Engineer: How does an antibody grip a site where exposed tryptophans and leucines sit among charged side chains? The target is a nitrilase from leotiomyceta, possibly just one domain, and the binder is an Fv.

Target: MSSSSKVRVAVTQAEPVWLDLAGAVKKTCDLIQEAAQEGAQLIAFPECWIPGYPCWIWTRLVDFDLNVKYIKNSIKLNSPEMKTIQKCALENNITVSLGFSENDNDSIYIAQAMIGADGEIKTHRRR

Starting design: VH: QVQLVQSGAEVKKPGSSVKVSCKASGGTSSMYVISWVRQAPGQGLEWMGRILPLFEPKNYAQKFQGRVTITADKSTSTAYMELSSLRSEDTAVYYCARIPLRPYHPYLPFEYWGQGTLVTVSS VL: DIQMTQSPSSVSASVGDRVTITCRASQGIDDKLAWYQQTPGKAPKLLIYAADSLYSGVPSRFSGSGSGTDFTLTISSLQPEDFATYYCQQSDGEPDTFGPGTKVDIK

Predicted complex (target, then binder):
């Protein structure tokens, strides 16, 4: 039997939805659906995909309003937003590797989760 | 490939204002900074200020504080620099420059430059 | 403001020569230094960023070195198209500041 043990993987090259949690969830689900329709078994999103890596910190243009907006748009692990992404993984029968900024009682963590095709979080880790 | 095209040369009288535009084409990222730099004839380069168009925070060099206004229109991918109360020493070529921002890249090199706009201030 | 100085102010050299330009910052700026080339009548063009990183598409005869306060741009074998003025620029502190430039004339 000459089967190659291949997993079809999609890696997004899309721009994140900057500082917009609801829009980021929608785009994440749209990309999950697209990847599944193209036959992918795994889709991977980069670090801080939700709500985008805060690249502006290098410019010293960071202010209080941007920091608040970053916190408010960072995703909570136990939230309707995360459940929506888990449902997208389930409905499309695809594994999701998700990088995100995690909001836990207004503390921010760089986080990653593996969501199985069954919609369950298999791993979760914080930096 | 990002291209930056600036508005045309202008001749102005002392005391007036000038507004220079900088329109970007190409590029797929909205995470970048636009800086404005000027160069008087036969002189070096002088930074005037910057804007992050996505969220519109901005900062100006102290020398230009109160006279310069930097703005952006995201819908047209165009940045603007307006300099008021013009003097003869404001005669210069004005450049816009674009600095793409990237994760874990704490450097702000001016990667893309407009062609420059000559502003001549004379009586 | 962080003041940048450059030396020499100008240099005349022949094709094939090695040219070295130095830049000094009035305080430590780590490696937050870029080099630009400007030919007459044109906008500056990025050569080097992060003190020693060659920008994409720039010929390998250009190199940068240094950290802290003292930096060097080297052209290993000068070509006719390298006639230009070279500027260093720091981005560690606001305002961003440029060196006064070094003019390279080709004999």
């Amino acid at each position: 039997m000459s089967s190659s043990s291949k997993v079809r993987v999609a890696v997004t090259q899309a721009e994140p939805v900057w500082l917009d949690l609801a829009g980021a969830v929608k785009k994440t689900c749209d990309l999950i659906q697209e990847a599944a329709q193209e036959g992918a078994q795994l889709i991977a999103f980069p670090e801080c995909w939700i709500p985008g890596y805060p690249c502006w910190i290098w410019t010293r243009l960071v202010d209080f309003d941007l920091n608040v907006k970053y916190i408010k748009n960072s995703i909570k692990l136990n939230s309707p937003e995360m459940k929506t992404i888990q449902k997208c993984a389930l409905e499309n029968n695809i594994t999701v590797s998700l990088g995100f900024s995690e909001n836990d009682n207004d503390s921010i963590y760089i986080a990653q989760a593996m969501i199985g095709a069954d919609g369950e979080i298999k791993t979760h880790r914080r930096r | 490939q990002v291209q930056l095209v600036q508005s045309g040369a202008e001749v102005k009288k002392p005391g007036s204002s000038v507004k220079v535009s900088c329109k970007a084409s190409g590029g797929t990222s909205s995470m970048y900074v636009i800086s404005w730099v000027r160069q008087a004839p036969g002189q070096g380069l002088e930074w005037m200020g910057r804007i992050l168009p996505l969220f519109e925070p901005k900062n100006y060099a102290q020398k230009f504080q109160g006279r310069v206004t930097i703005t952006a229109d995201k819908s047209t991918s165009t940045a603007y620099m307006e300099l008021s109360s013009l003097r003869s020493e404001d005669t210069a070529v004005y450049y816009c420059a674009r600095i793409p921002l990237r994760p874990y890249h704490p450097y702000l090199p001016f990667e893309y430059w407009g062609q420059g706009t000559l502003v001549t201030v004379s009586s | 403001d962080i003041q940048m100085t450059q030396s020499p102010s100008s240099v005349s050299a022949s094709v094939g020569d090695r040219v070295t330009i130095t830049c000094r910052a009035s305080q430590g700026i780590d490696d937050k230094l870029a080099w630009y080339q400007q030919t007459p009548g044109k906008a500056p063009k990025l050569l080097i960023y992060a003190a020693d990183s060659l920008y994409s598409g720039v010929p390998s005869r250009f190199s940068g070195s240094g950290s802290g306060t003292d930096f060097t741009l080297t052209i290993s074998s000068l070509q006719p198209e390298d006639f230009a003025t070279y500027y260093c620029q720091q981005s560690d502190g606001e305002p961003d500041t440029f060196g006064p430039g070094t003019k390279v004339d080709i004999k």

Analyst: It has to cover greasy surface while satisfying the polar groups nearby. Every structure and binding effect here is predicted, and none is measured. Numbering runs sequentially along each chain. Binder residues carry VH or VL, and the rest are the target's.

Engineer: What does VH L54->F do in CDR-H2?

Analyst: Computed binding is essentially unchanged. Either side chain rests against W18, and nearby contacts shift for no net benefit. The starting design remains the current lead.

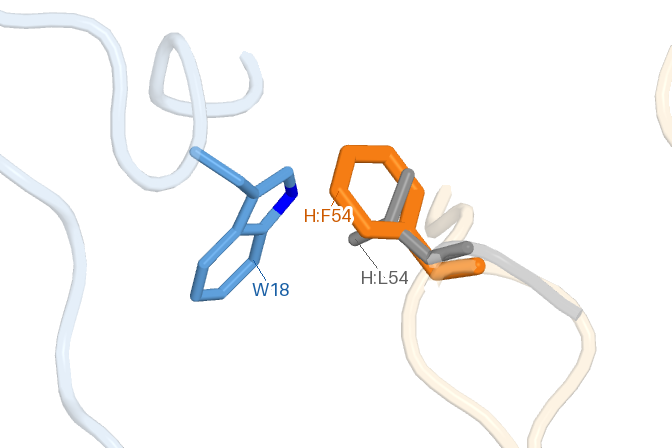
VH L54->F beside W18, with the old side chain gray, the new one orange and target residues blue. In every panel, a dashed line is a polar contact in that particular model; some don't hold up in repeat predictions, and the text doesn't count them.

Engineer: And VH M31->E, in CDR-H1?

Analyst: The modelled interface deteriorates sharply, leaving no reliable placement of the antibody. Methionine nestles against W18, C55 and W56, a nonpolar patch that probably cannot compensate for burying a carboxylate.

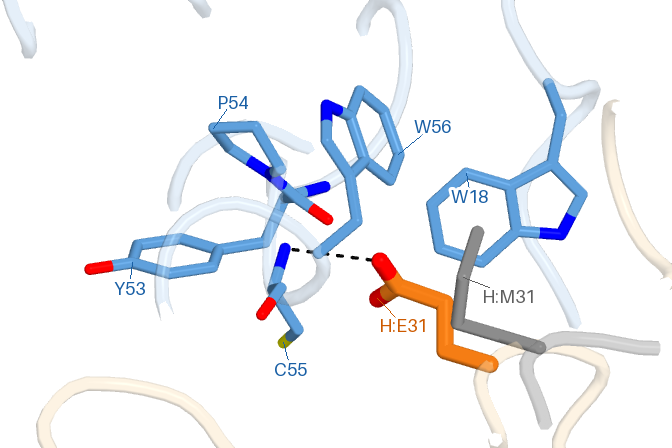
VH M31->E near W18, C55 and W56.

Engineer: What about VH P57->M, in CDR-H2?

Analyst: It is predicted to bind better and becomes the current lead. Proline touches only L61, whereas methionine also reaches L66. That added hydrophobic cover apparently outweighs the loss of VH V33 against T59 and VH L101 against W56.

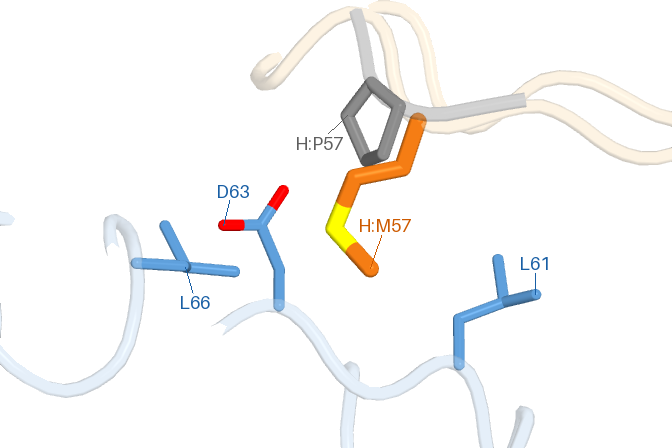
VH P57->M near L61, D63 and L66.

Engineer: And VH M57->V?

Analyst: Computed binding goes down, so methionine stays. Valine keeps L61 but falls short of L66, suggesting that reach matters here as well as hydrophobicity.

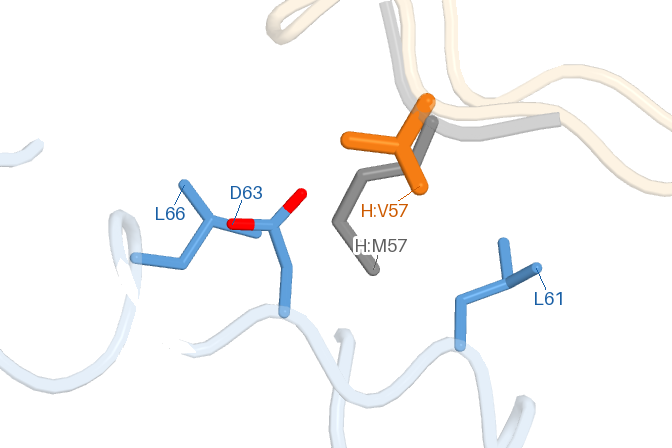
VH M57->V near L61, D63 and L66.

Engineer: How does a candidate with VH S30->G and VH L108->G fare?

Analyst: It is predicted to destabilize the complex greatly, and its position becomes uncertain. In the current lead, the serine hydrogen-bonds to E15 and W18, and the CDR-H3 leucine lies against W58. Both side chains vanish together, so neither replacement can be blamed alone.

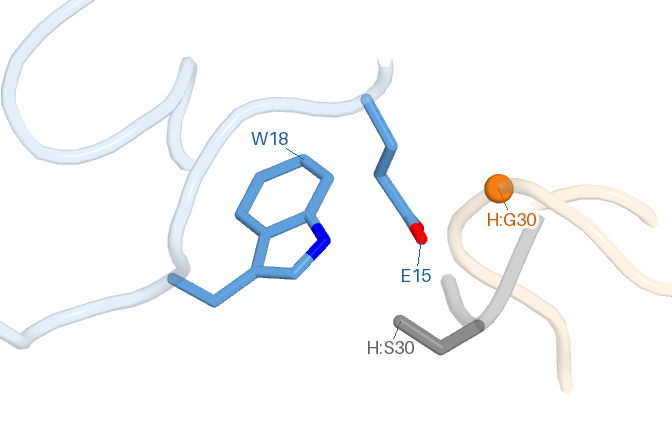
VH S30->G near E15 and W18, with the candidate overlaid on the earlier pose.

Engineer: What happens with VH L108->Q?

Analyst: This is expected to hurt badly. Glutamine trades leucine's packing on W58 for a hydrogen bond to its backbone, while VH R102 and VH H105 lose their backbone bonds to that residue. Nonpolar contact here may help seat the loop.

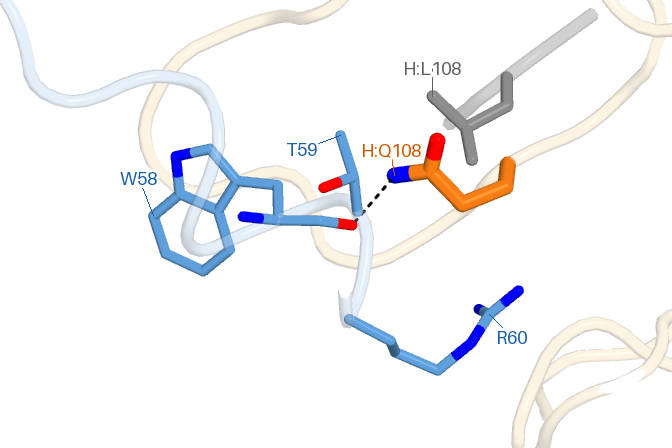
VH L108->Q near W58, T59 and R60.

Engineer: And VH Y104->I with VH L108->R, both in CDR-H3?

Analyst: That candidate is predicted to bind far worse, with no trustworthy docking. Isoleucine cannot reproduce tyrosine's hydrogen bond to E47 or its ring against Y53, and arginine brings charge where leucine meets W58. Either could be responsible.

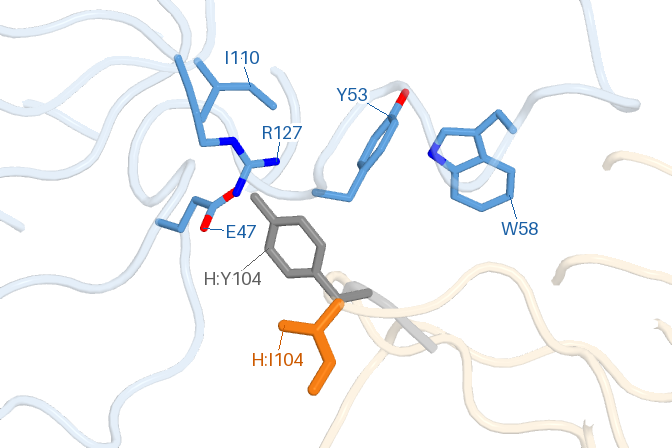
VH Y104->I near E47, Y53 and W58.

Engineer: How about VH F55->V, in CDR-H2?

Analyst: The modelled interface deteriorates. Phenylalanine spans L19, W56 and L66, but valine retains only L66. New contacts elsewhere do not seem to make up for the missing ring.

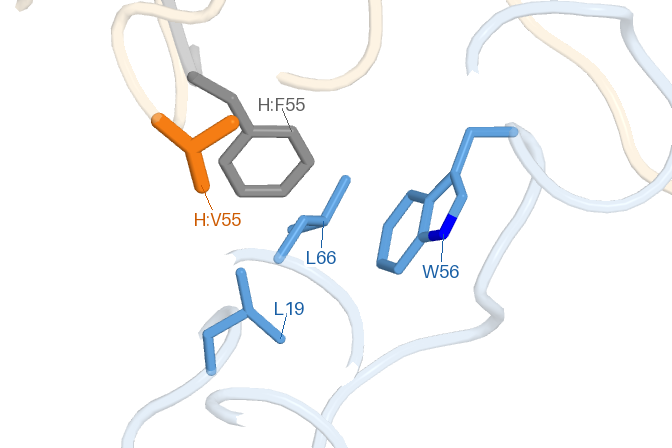
VH F55->V near L19, W56 and L66.

Engineer: What does VH Y104->H do?

Analyst: It is predicted to stabilize the complex, and joins VH M57 in the current lead. Histidine preserves the packing on E47 and Y53 and the hydrogen bond to E47, then adds a bond to Y53. Its ring nitrogens can donate or accept, which plausibly suits these polar neighbors.

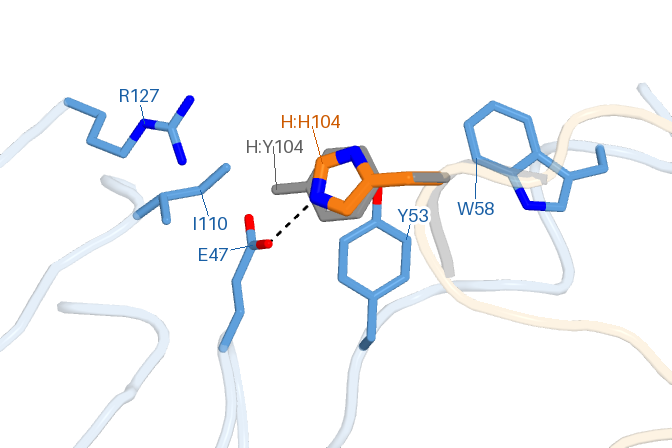
VH Y104->H near E47, Y53 and W58.

Engineer: And VH L101->Y, in the same loop?

Analyst: Computed binding drops steeply, and no dependable arrangement emerges. Leucine fits against C55 and T59, where a longer, rigid phenol may lack room.

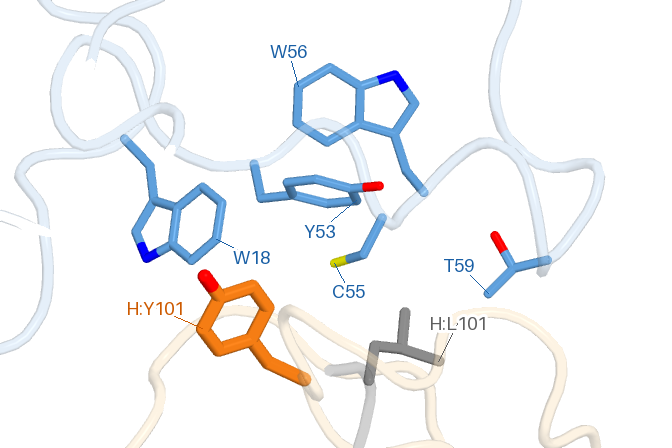
VH L101->Y near C55, W56 and T59.

Engineer: What about VH P103->W?

Analyst: It is expected to hurt greatly. Proline sits on Y53 and C55, while tryptophan keeps Y53 and exchanges C55 for P46 and E47. The contacts alone don't explain so large a loss, though proline's restraint on the loop may matter.

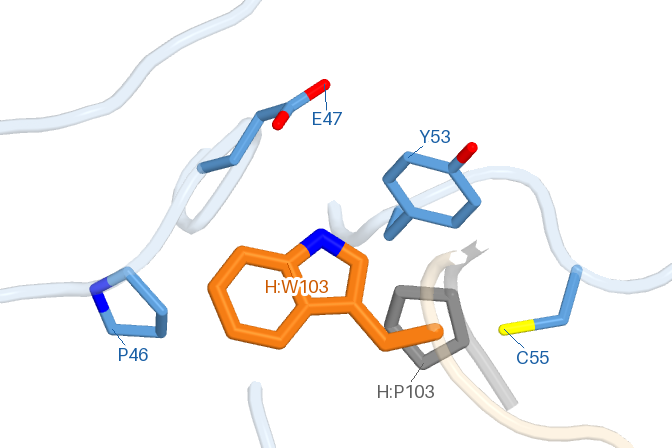
VH P103->W near P46, E47, Y53 and C55.

Engineer: How does VH N59->K fare in CDR-H2?

Analyst: The candidate is predicted to bind much worse. Asparagine leans on L61, but lysine finds no lasting partner, and the hydrogen bonds from VH R50 to T59 and VH S30 to W18 disappear. Extra positive charge near VH R50 and the target's R60 could be unfavorable.

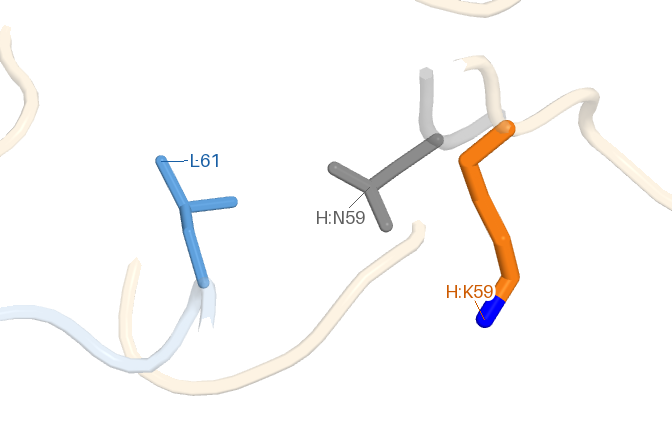
VH N59->K near L61.

Engineer: And VH L54->F together with VL S91->T, in CDR-L3?

Analyst: The modelled interface improves, making this the current lead. Phenylalanine takes over leucine's contact with W18, and neither residue at VL 91 holds the target steadily. Elsewhere, VH M57 gains D63, VH L101 gains W56 and VH L108 gains T59, while VH R50 and VH L52 lose contacts. VH L54->F alone makes little difference in the starting design and VL S91->T never appears alone, so the credit stays with the pair.

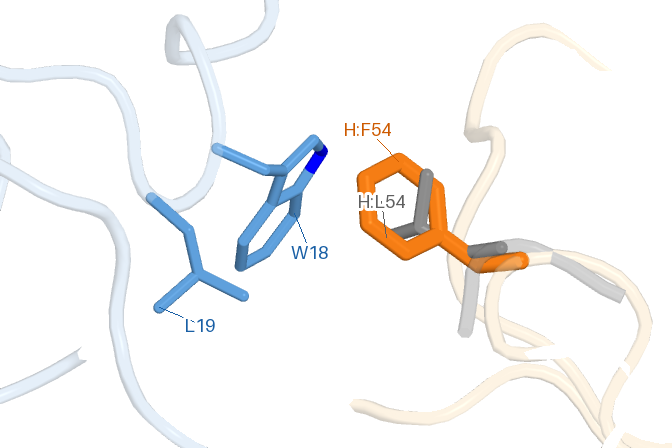
VH L54->F near W18 and L19.

Engineer: What about VH L52->G, in CDR-H2?

Analyst: Computed binding falls drastically, and the binding mode becomes unclear. Leucine only grazes W56 and L61, so direct contact hardly explains it. The side chain may brace its loop, which glycine would loosen.

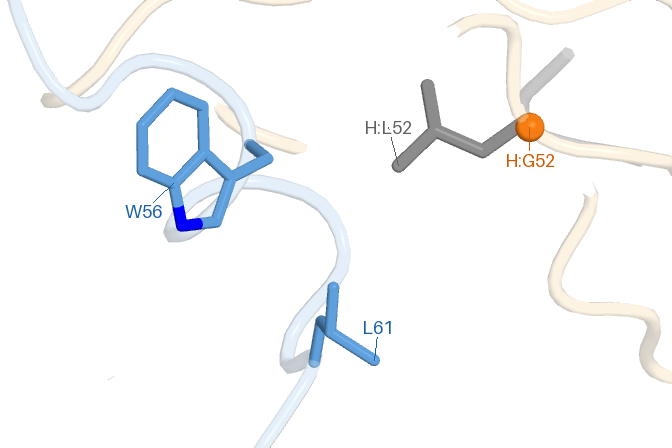
VH L52->G near W56 and L61, with the candidate overlaid on the earlier pose.

Engineer: And VH P103->L?

Analyst: This is predicted to destabilize the complex. Leucine keeps Y53 and adds E47, but VH L108 slips off T59. As with tryptophan, the loop's shape may count for more than the extra reach.

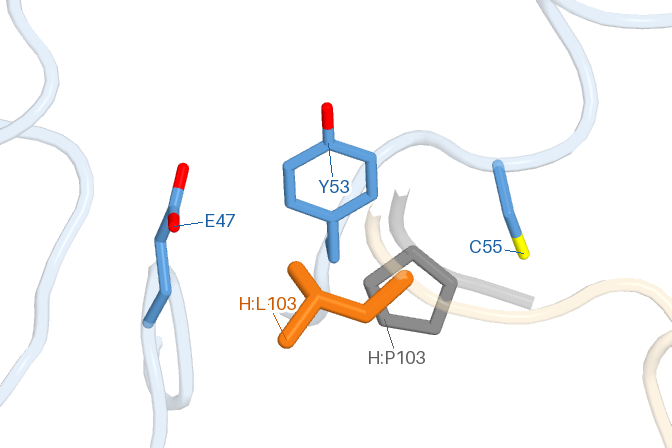
VH P103->L near E47, Y53 and C55.

Engineer: What does VH R102->Y do in CDR-H3?

Analyst: Predicted binding stays about level, and the current lead keeps arginine. Both residues bond to W58 through their backbone, which probably explains the tolerance.

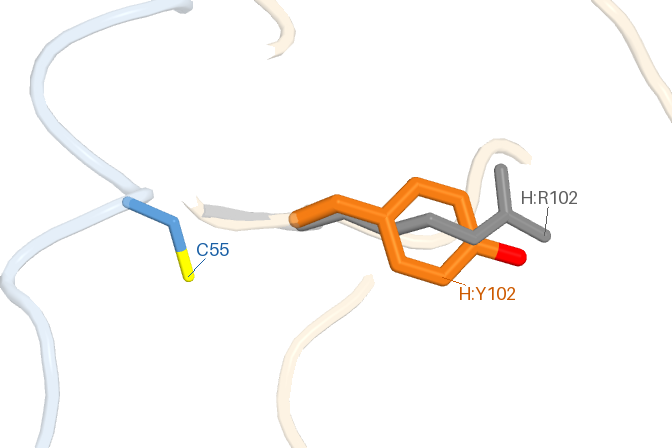
VH R102->Y near C55.

Engineer: And VH R102->W?

Analyst: Computed binding goes down. Tryptophan gives up the W58 bond and settles against A14, E15, P16 and W18. VH H104 loses its bond to E47, VH S30 its bond to W18, and VH P103 its contact with Y53. The indole seems to favor a different pose at the expense of established contacts.

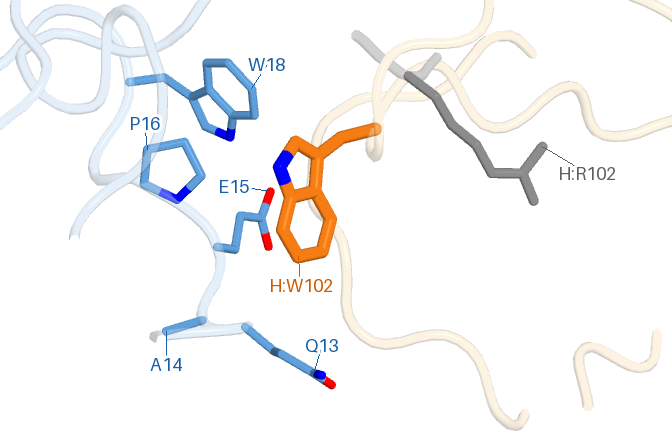
VH R102->W near A14, E15, P16 and W18, with the previous binder overlaid on the new pose.

Engineer: Which design comes out best overall?

Analyst: The one carrying VH L54->F, VH P57->M, VH Y104->H and VL S91->T. It is predicted to bind far better than the start, and its interface is modelled with confidence.

Final design: VH: QVQLVQSGAEVKKPGSSVKVSCKASGGTSSMYVISWVRQAPGQGLEWMGRILPFFEMKNYAQKFQGRVTITADKSTSTAYMELSSLRSEDTAVYYCARIPLRPHHPYLPFEYWGQGTLVTVSS VL: DIQMTQSPSSVSASVGDRVTITCRASQGIDDKLAWYQQTPGKAPKLLIYAADSLYSGVPSRFSGSGSGTDFTLTISSLQPEDFATYYCQQTDGEPDTFGPGTKVDIK

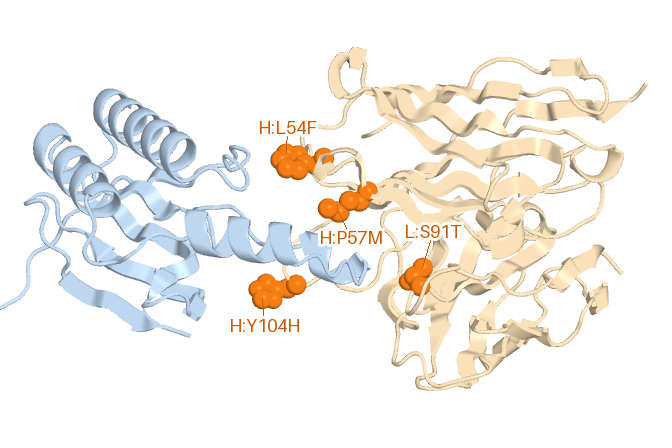
The final complex, with the target pale blue, the binder pale orange and side chains that differ from the start as orange spheres.

Engineer: So what does this target want from a binder?

Analyst: The predictions favor well-fitted nonpolar side chains over its greasy surface: VH M31 against W18, C55 and W56, a broad ring at VH F55, a long side chain at VH M57 by L61, and leucines at VH 101 and VH 108 along the stretch from C55 to T59. VH F54 covers W18, with its benefit seen only alongside VL T91.

Among the polar contacts, they favor VH H104 bonding to E47. The best model also has VH S30 bonding to E15 and W18, the VH R102 backbone holding W58, and VL D92 forming a salt bridge with R60.

They favor keeping VH L52 and VH P103, probably for loop shape. They disfavor charged or polar replacements at VH 31 and VH 108, lysine at VH 59, shortened side chains at VH 55 and VH 57, tyrosine at VH 101, and tryptophan at VH 102 or VH 103.